# Substitutions in an antibody Fv against a DUF6673 domain-containing protein

The binder, an antibody Fv, covered a mostly helical surface of a DUF6673 domain-containing protein. The site took in one helix bearing both aliphatic and charged side chains, the loop that followed it, and helical stretches from later in the chain.

Target sequence: MQINGVTLNFSFFDPDFEEGKKAYLKELEEISKLGDTGTEPDAIRQQCDTVKHLFDVTFGEGTGEKVCGTGHDHLLCLEAYEALLNEQIRQCERYRAVKERLGMKGTE

Starting design: VH: QVQLVQSGAEVKKPGSSVKVSCKASGYPSPIDWINWVRQAPGQGLEYLGIIFLQTGNANYNEKFKGRVTITADKSTSTAYMELSSLRSEDTAVYYCAREIVLGFGFRYALEVWGQGTMVTVSS VL: DVVMTQSPLSLPVTLGQPASISCRSSQSLVSSSGKSYLYWFQQRPGQSPRRLIYQASNLDSGVPDRFSGSGSGTDFTLKISRVEAEDVGVYYCMQDIQRPPTFGQGTKLEIK

Predicted structure:
């Protein structure tokens, strides 16, 4: 996939992506627990840094800055986060659909 | 869209355990949390705990003192709640409810509920 | 735990008249962003709970606009501008600013 011109190996059902997948899911769980950090400039910077960290643990150090830029553009960071979540959804649907067409019920 | 389908009613003796299932069907979400809530006959709602389906990590209401165990089978999108050392006061309808958490304060707590599972504990 | 207190616990209402349900929390439900983590649920006889209102005042999709929520801090109100027969049931408030989430005792709405 690509986000802001950056090519990312987001292959949720590829065993070669297993370490990235585990890190992604763990960080996604932590993001879900953070709750409402507010809308002040420092909270926005924290939210942006959290999104960048998600990319770094998933794809490697420095990826968050490549995707979101070196600043704290909240729109860019939230759009990147949304794109990643939507790609996971898309891959899950494709996998389910293929398994169903092949008659492979009950397999993840 | 998303539906939560729970296992059927159960009758149990005091001291035994019960395991209730909750299968999520429809459009999957990467941030699905399944909550468990119970309601004794004629009473209010009581929170049991929550699980993140993708990791299987669960958190519990401390009130249940380790009697509740929540697990997930992500291959079938199914959450399970097991309550051990059953007492008559555990007689209740047990509900699962979906929570979508986008993070950063954006969440849809308990938006979708299962149909409920009646658990009767009698001697 | 945050204690949630509803008033009244029983609410007989004449069809077509307004109804009001109060919910009070033992702690503020307002986050640093100004959002109130207060939710309202309706449970019709024999049914699962249904969420009506999220974050104190936002109506869920498909909920009639005769329902409204208001309040901030520790005091919250659910209002029905004109009660209809289908509104019979038990109404619960819930907080989710602090784990575990906690519910009020419920308010049973009946047509008198």
């Amino acid at each position: 996939m690509q986000i802001n011109g950056v090519t990312l190996n987001f292959s949720f059902f590829d065993p070669d992506f297993e370490e990235g997948k585990k890190a992604y899911l763990k960080e996604l769980e932590e993001i879900s627990k953070l709750g409402d950090t507010g809308t002040e400039p420092d909270a926005i910077r924290q939210q942006c840094d959290t999104v960048k960290h998600l990319f770094d643990v998933t794809f490697g150090e420095g990826t968050g800055e490549k995707v979101c830029g070196t600043g704290h553009d909240h729109l860019l960071c939230l759009e990147a986060y949304e794109a990643l979540l939507n790609e996971q959804i898309r891959q899950c649907e494709r996998y389910r659909a293929v398994k169903e067409r092949l008659g492979m019920k009950g397999t993840e | 869209q998303v539906q939560l389908v729970q296992s059927g009613a159960e009758v149990k003796k005091p001291g035994s355990s019960v395991k209730v299932s909750c299968k999520a069907s429809g459009y999957p979400s990467p941030i699905d949390w399944i909550n468990w809530v119970r309601q004794a006959p004629g009473q209010g709602l009581e929170y049991l705990g929550i699980i993140f389906l993708q990791t299987g990590n669960a958190n519990y209401n401390e009130k249940f003192k380790g009697r509740v165990t929540i697990t997930a089978d992500k291959s079938t999108s199914t959450a399970y709640m097991e309550l051990s050392s059953l007492r008559s006061e555990d007689t209740a309808v047990y509900y699962c409810a979906r929570e979508i958490v986008l993070g950063f304060g954006f969440r849809y707590a308990l938006e979708v509920w299962g149909q409920g599972t009646m658990v009767t504990v009698s001697s | 735990d945050v204690v949630m207190t509803q008033s009244p616990l029983s609410l007989p209402v004449t069809l077509g008249q307004p109804a009001s349900i109060s919910c009070r929390s033992s702690q503020s439900l307002v986050s640093s962003s100004g959002k109130s983590y207060l939710y309202w649920f309706q449970q019709r006889p024999g049914q699962s709970p249904r969420r009506l209102i999220y974050q104190a005042s936002n109506l869920d999709s498909g909920v009639p606009d005769r329902f409204s929520g208001s309040g901030s801090g520790t005091d919250f109100t659910l209002k029905i501008s004109r009660v209809e027969a289908e509104d019979v049931g038990v109404y619960y408030c819930m907080q989710d600013i602090q784990r575990p989430p906690t519910f009020g005792q419920g308010t049973k709405l009946e047509i008198k």

No experiments were involved, so all structures and binding effects here are computed predictions. HC and LC mark the binder's heavy and light chains, each numbered sequentially rather than by an antibody scheme. Each design was made from the best design so far and compared with it.

## HC F104Q

HC F104Q left the Fv a far weaker binder in the prediction. In CDR-H3, the phenylalanine had nestled among target I31, Q47, T50, V51 and Y81. With glutamine, the complex could not be modelled reliably, so its contacts were unknown. A flexible polar amide was probably a poor replacement for an aromatic ring in this largely hydrophobic pocket.

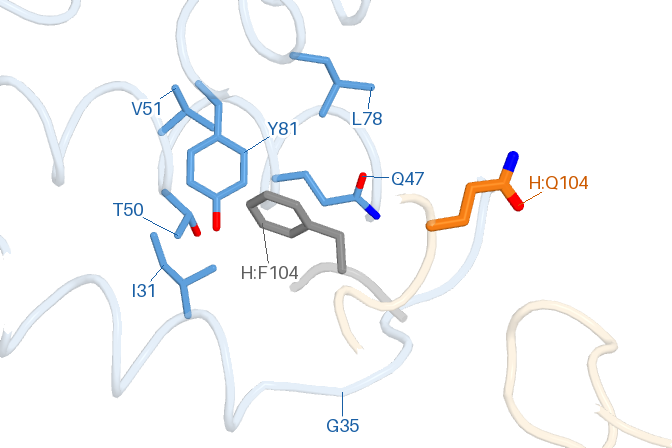
HC F104Q is overlaid on the earlier pose, with the old side chain gray, the new one orange, and target residues including I31, V51 and Y81 blue. Dashes in these pictures mark polar contacts in a single prediction; the discussion ignores those that don't recur across predictions.

## HC G103N

The binder was altered by HC G103N, and its predicted grip stayed about as it was. This CDR-H3 glycine had only grazed target I31 and S32, and asparagine found no lasting partner. HC P30 lost contact with target Q88, and the HC L102 backbone lost its hydrogen bond to target Y81, at no evident cost. Glycine was retained.

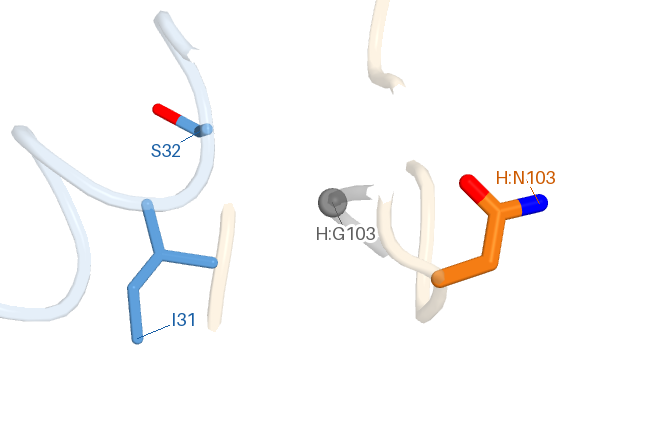
HC G103N is shown beside target I31 and S32.

## LC S31R

The LC S31R variant was predicted to bind worse than the best design so far. The CDR-L1 serine had rested against target D36 and hydrogen-bonded to it. Arginine hardly touched that aspartate despite its opposite charge, and LC Y37 also lost its hydrogen bond there. The position seemed to suit a short polar side chain better than a long one.

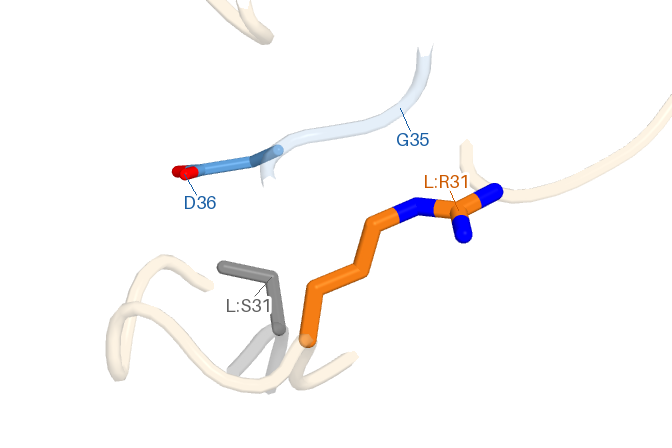
LC S31R is shown with target G35 and D36.

## HC F104H

HC F104H made the Fv a much weaker predicted binder. As with glutamine, no trustworthy pose emerged to compare with the phenylalanine's seat around target I31, V51 and Y81. Histidine is aromatic but smaller and more polar, which suggested that the pocket needed hydrophobic bulk as well as a ring.

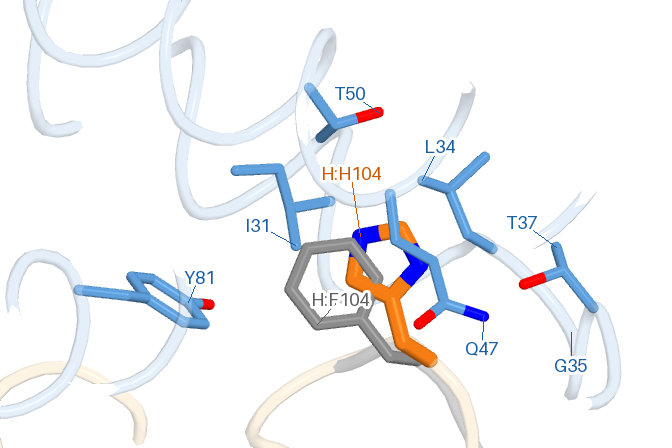
HC F104H is shown among target residues including I31, Q47, T50 and Y81.

## HC G103L

With HC G103L, the modelled hold on the target was essentially unchanged. Where glycine had skimmed target I31 and S32, leucine leaned on target Y81, while LC Y37 lost its hydrogen bond to target D36. The gain and loss may have offset each other, and the substitution was not kept.

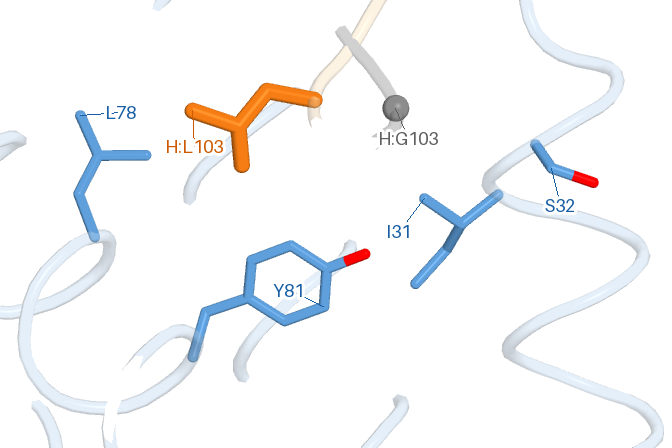
HC G103L is shown with target I31, S32, L78 and Y81.

## HC G26R

The HC G26R variant was computed to be about as good a binder as the best design so far. In CDR-H1, arginine turned glycine's faint contact with target E93 into a salt bridge. However, it also approached the positive target R96, and HC Y27 lost its contact with target E93. These effects plausibly cancelled, and glycine stayed.

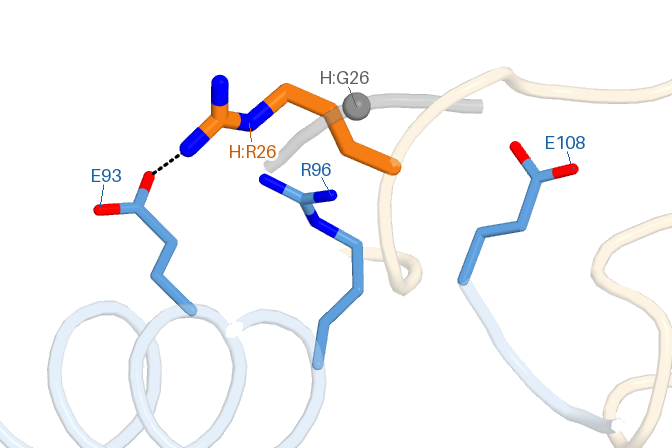
HC G26R is shown near target E93, R96 and E108, with the old binder overlaid on the new pose.

## HC G26V

HC G26V left the Fv a roughly equal binder in the model. Glycine had been at the edge of target E93, and valine made no persistent contact, although HC F104 picked up target L34. The position appeared peripheral. The starting design remained the best design so far.

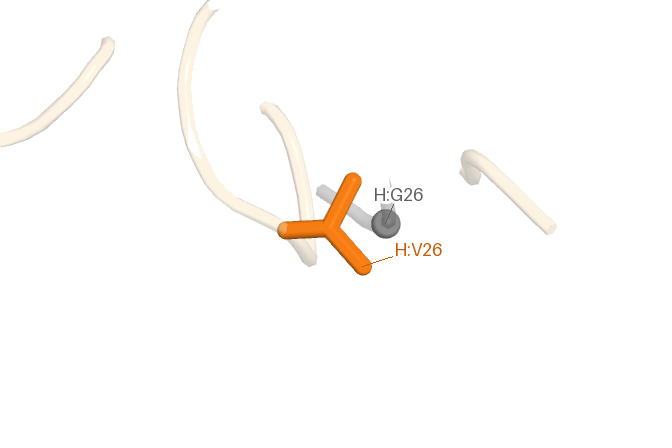
HC G26V is shown with no target residue near enough to draw.

## HC I31L, HC L53M and LC K35R

The binder was altered by HC I31L, HC L53M and LC K35R together, and its predicted grip tightened. In CDR-H1, HC L31 kept the isoleucine's contact with target L28 and also reached target L85. At HC position 53 in CDR-H2, neither residue engaged the target consistently. In CDR-L1, LC R35 formed a salt bridge with target D36, which lysine had only brushed.

Broader hydrophobic packing and the new charge pair were both plausible contributors, but no design separated the substitutions. All three were carried forward.

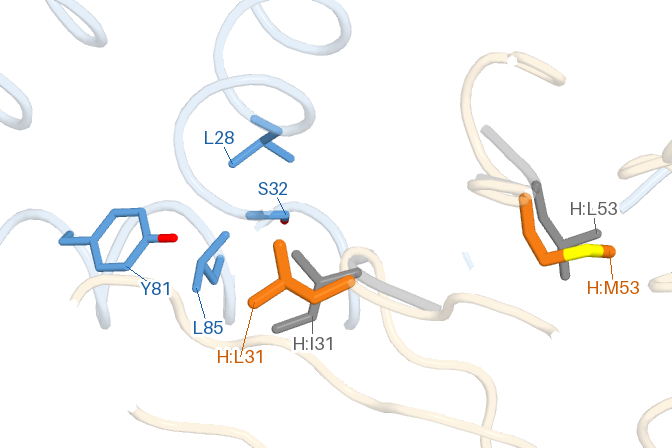
HC I31L and HC L53M are shown with target L28, S32, Y81 and L85.

## HC L102Q

The HC L102Q variant was a better predicted binder than the best design so far. The backbone of this CDR-H3 leucine had hydrogen-bonded to target Y81, whereas glutamine had no stable contact. Elsewhere, HC W33 gained a hydrogen bond to target S32. The glutamine's own contacts did not explain the gain, which may have been indirect. The substitution was kept.

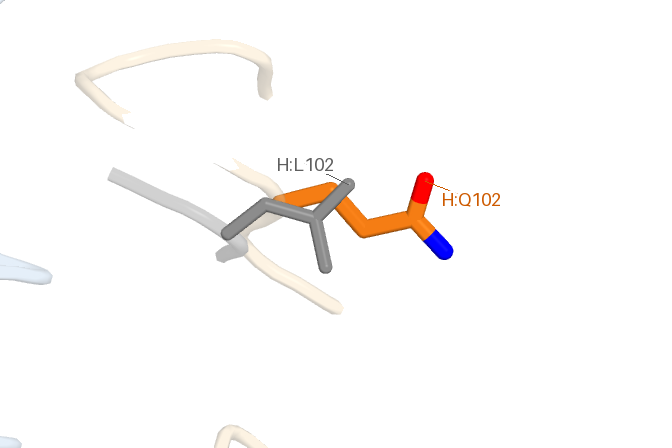
HC L102Q is shown with no target residue within drawing distance.

## HC V101S

HC V101S left the Fv a stronger binder by prediction. Serine lay against target S32 just as valine had, but the surrounding CDR-H3 gained contacts. The HC Q102 backbone hydrogen-bonded to target Y81, while HC F104 added a main-chain hydrogen bond with target I31 and contact with target L34. Removing a branched side chain may have let the loop settle closer. Serine was carried forward.

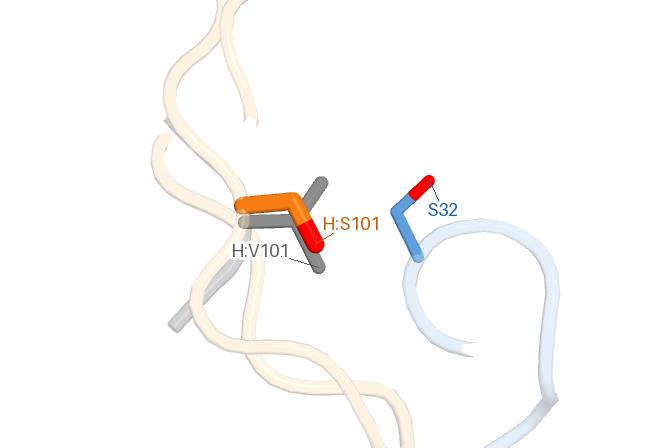
HC V101S is shown next to target S32.

## HC P28K

After HC P28K, the computed grip remained much the same. Proline and lysine alike made only glancing contact with target I89 from CDR-H1, and HC Y27 came away from target E93. The new charge apparently found no partner, and proline was retained.

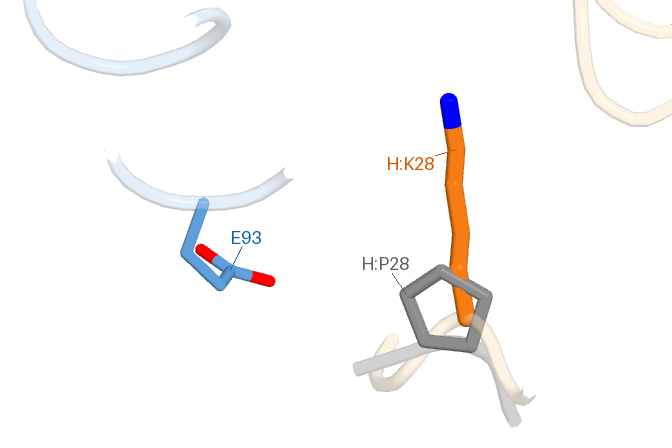
HC P28K is shown with target E93.

## HC F52H

The HC F52H variant was predicted to be a far worse binder than the best design so far. The CDR-H2 phenylalanine had by then covered target L28 and E29, but histidine kept only the latter. HC Y27 exchanged target E93 for target F13, and HC P30 exchanged target I89 for target L28. HC W33 lost its hydrogen bond to target S32, while HC S101 gained one to that residue's backbone. The smaller, more polar ring probably weakened the packing and shifted the heavy chain's fit, and the substitution was dropped.

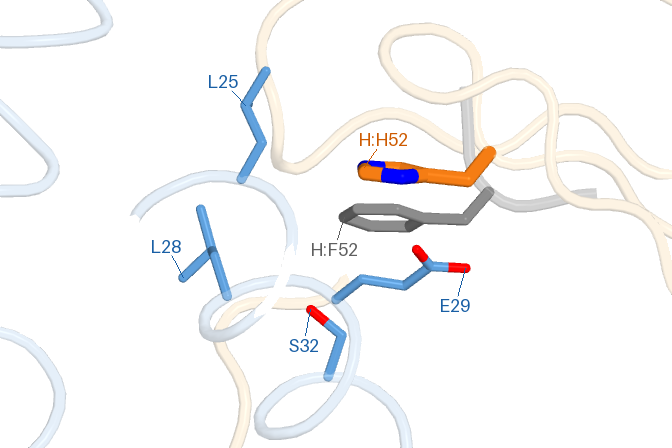
HC F52H is shown against target L25, L28, E29 and S32.

## LC S33G

LC S33G made the Fv a stronger modelled binder. The CDR-L1 serine had hydrogen-bonded to target D36 and touched target G38, whereas glycine bonded to the aspartate backbone to backbone. LC S31 switched its hydrogen bond to the target D36 backbone, LC Y37 gained one there, and LC R35 closed in on the same residue. LC S32 lost its bonds to the backbone of target D36 and T37. Glycine's small size and flexibility likely allowed the two loops a closer fit, and it was kept.

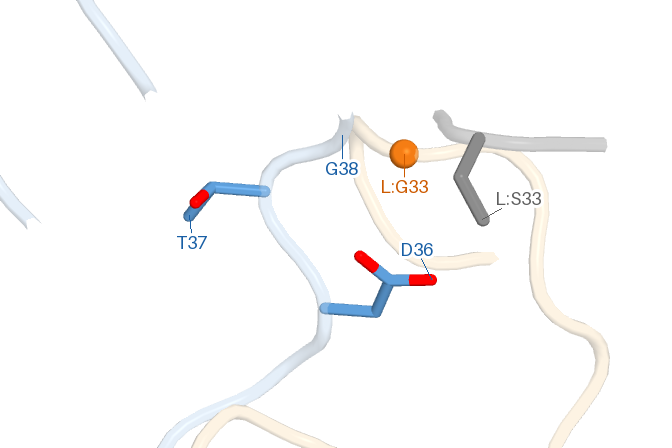
LC S33G is shown beside target D36, T37 and G38.

## HC N57D

The binder was changed by HC N57D, and its expected grip stayed about level. The CDR-H2 asparagine had hydrogen-bonded to target E29. Aspartate still lay against that glutamate, now as a like charge without the hydrogen bond, but it formed a salt bridge with target K26. Attraction and repulsion seemed to balance, so asparagine stayed.

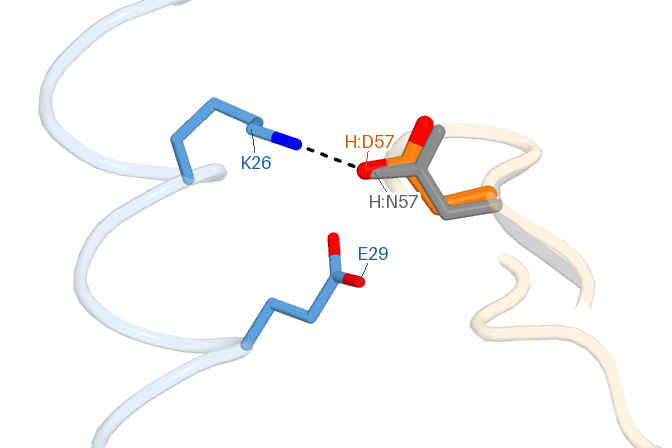
HC N57D is shown with target K26 and E29.

## The final design

The best design overall carried HC I31L, L53M, V101S and L102Q with LC S33G and K35R. It was predicted to bind far better than the starting design, and its interface was modelled with confidence.

Final design: VH: QVQLVQSGAEVKKPGSSVKVSCKASGYPSPLDWINWVRQAPGQGLEYLGIIFMQTGNANYNEKFKGRVTITADKSTSTAYMELSSLRSEDTAVYYCAREISQGFGFRYALEVWGQGTMVTVSS VL: DVVMTQSPLSLPVTLGQPASISCRSSQSLVSSGGRSYLYWFQQRPGQSPRRLIYQASNLDSGVPDRFSGSGSGTDFTLKISRVEAEDVGVYYCMQDIQRPPTFGQGTKLEIK

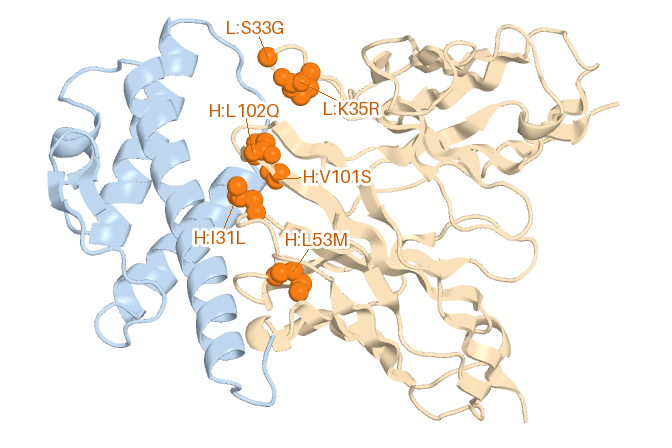
The final complex is shown with the target pale blue, the binder pale orange, and side chains that differ from the start as orange spheres.

## What the target wanted from a binder

The predictions favored hydrophobic aromatic anchors, with HC F104 in the pocket around target I31, V51 and Y81, and HC F52 over target L28 and E29. Around them, HC P30, L31 and W33 supplied packing, and HC T55 and N57 hydrogen-bonded to target E29. In CDR-H3, a small serine at HC 101 and a polar glutamine at HC 102 were preferred, probably for their effect on neighboring contacts. The loop at target D36 was best met by serine at LC 31 and glycine at LC 33. Arginine at LC 35 added a salt bridge there, though it was never tested alone.

The predictions argued most strongly against smaller, polar replacements for either phenylalanine, and also against a long arginine at LC 31. Substitutions at the lightly engaged HC 26, 28 and 103 brought no predicted benefit, nor did salt bridges that placed the new side chain beside a like charge on the target.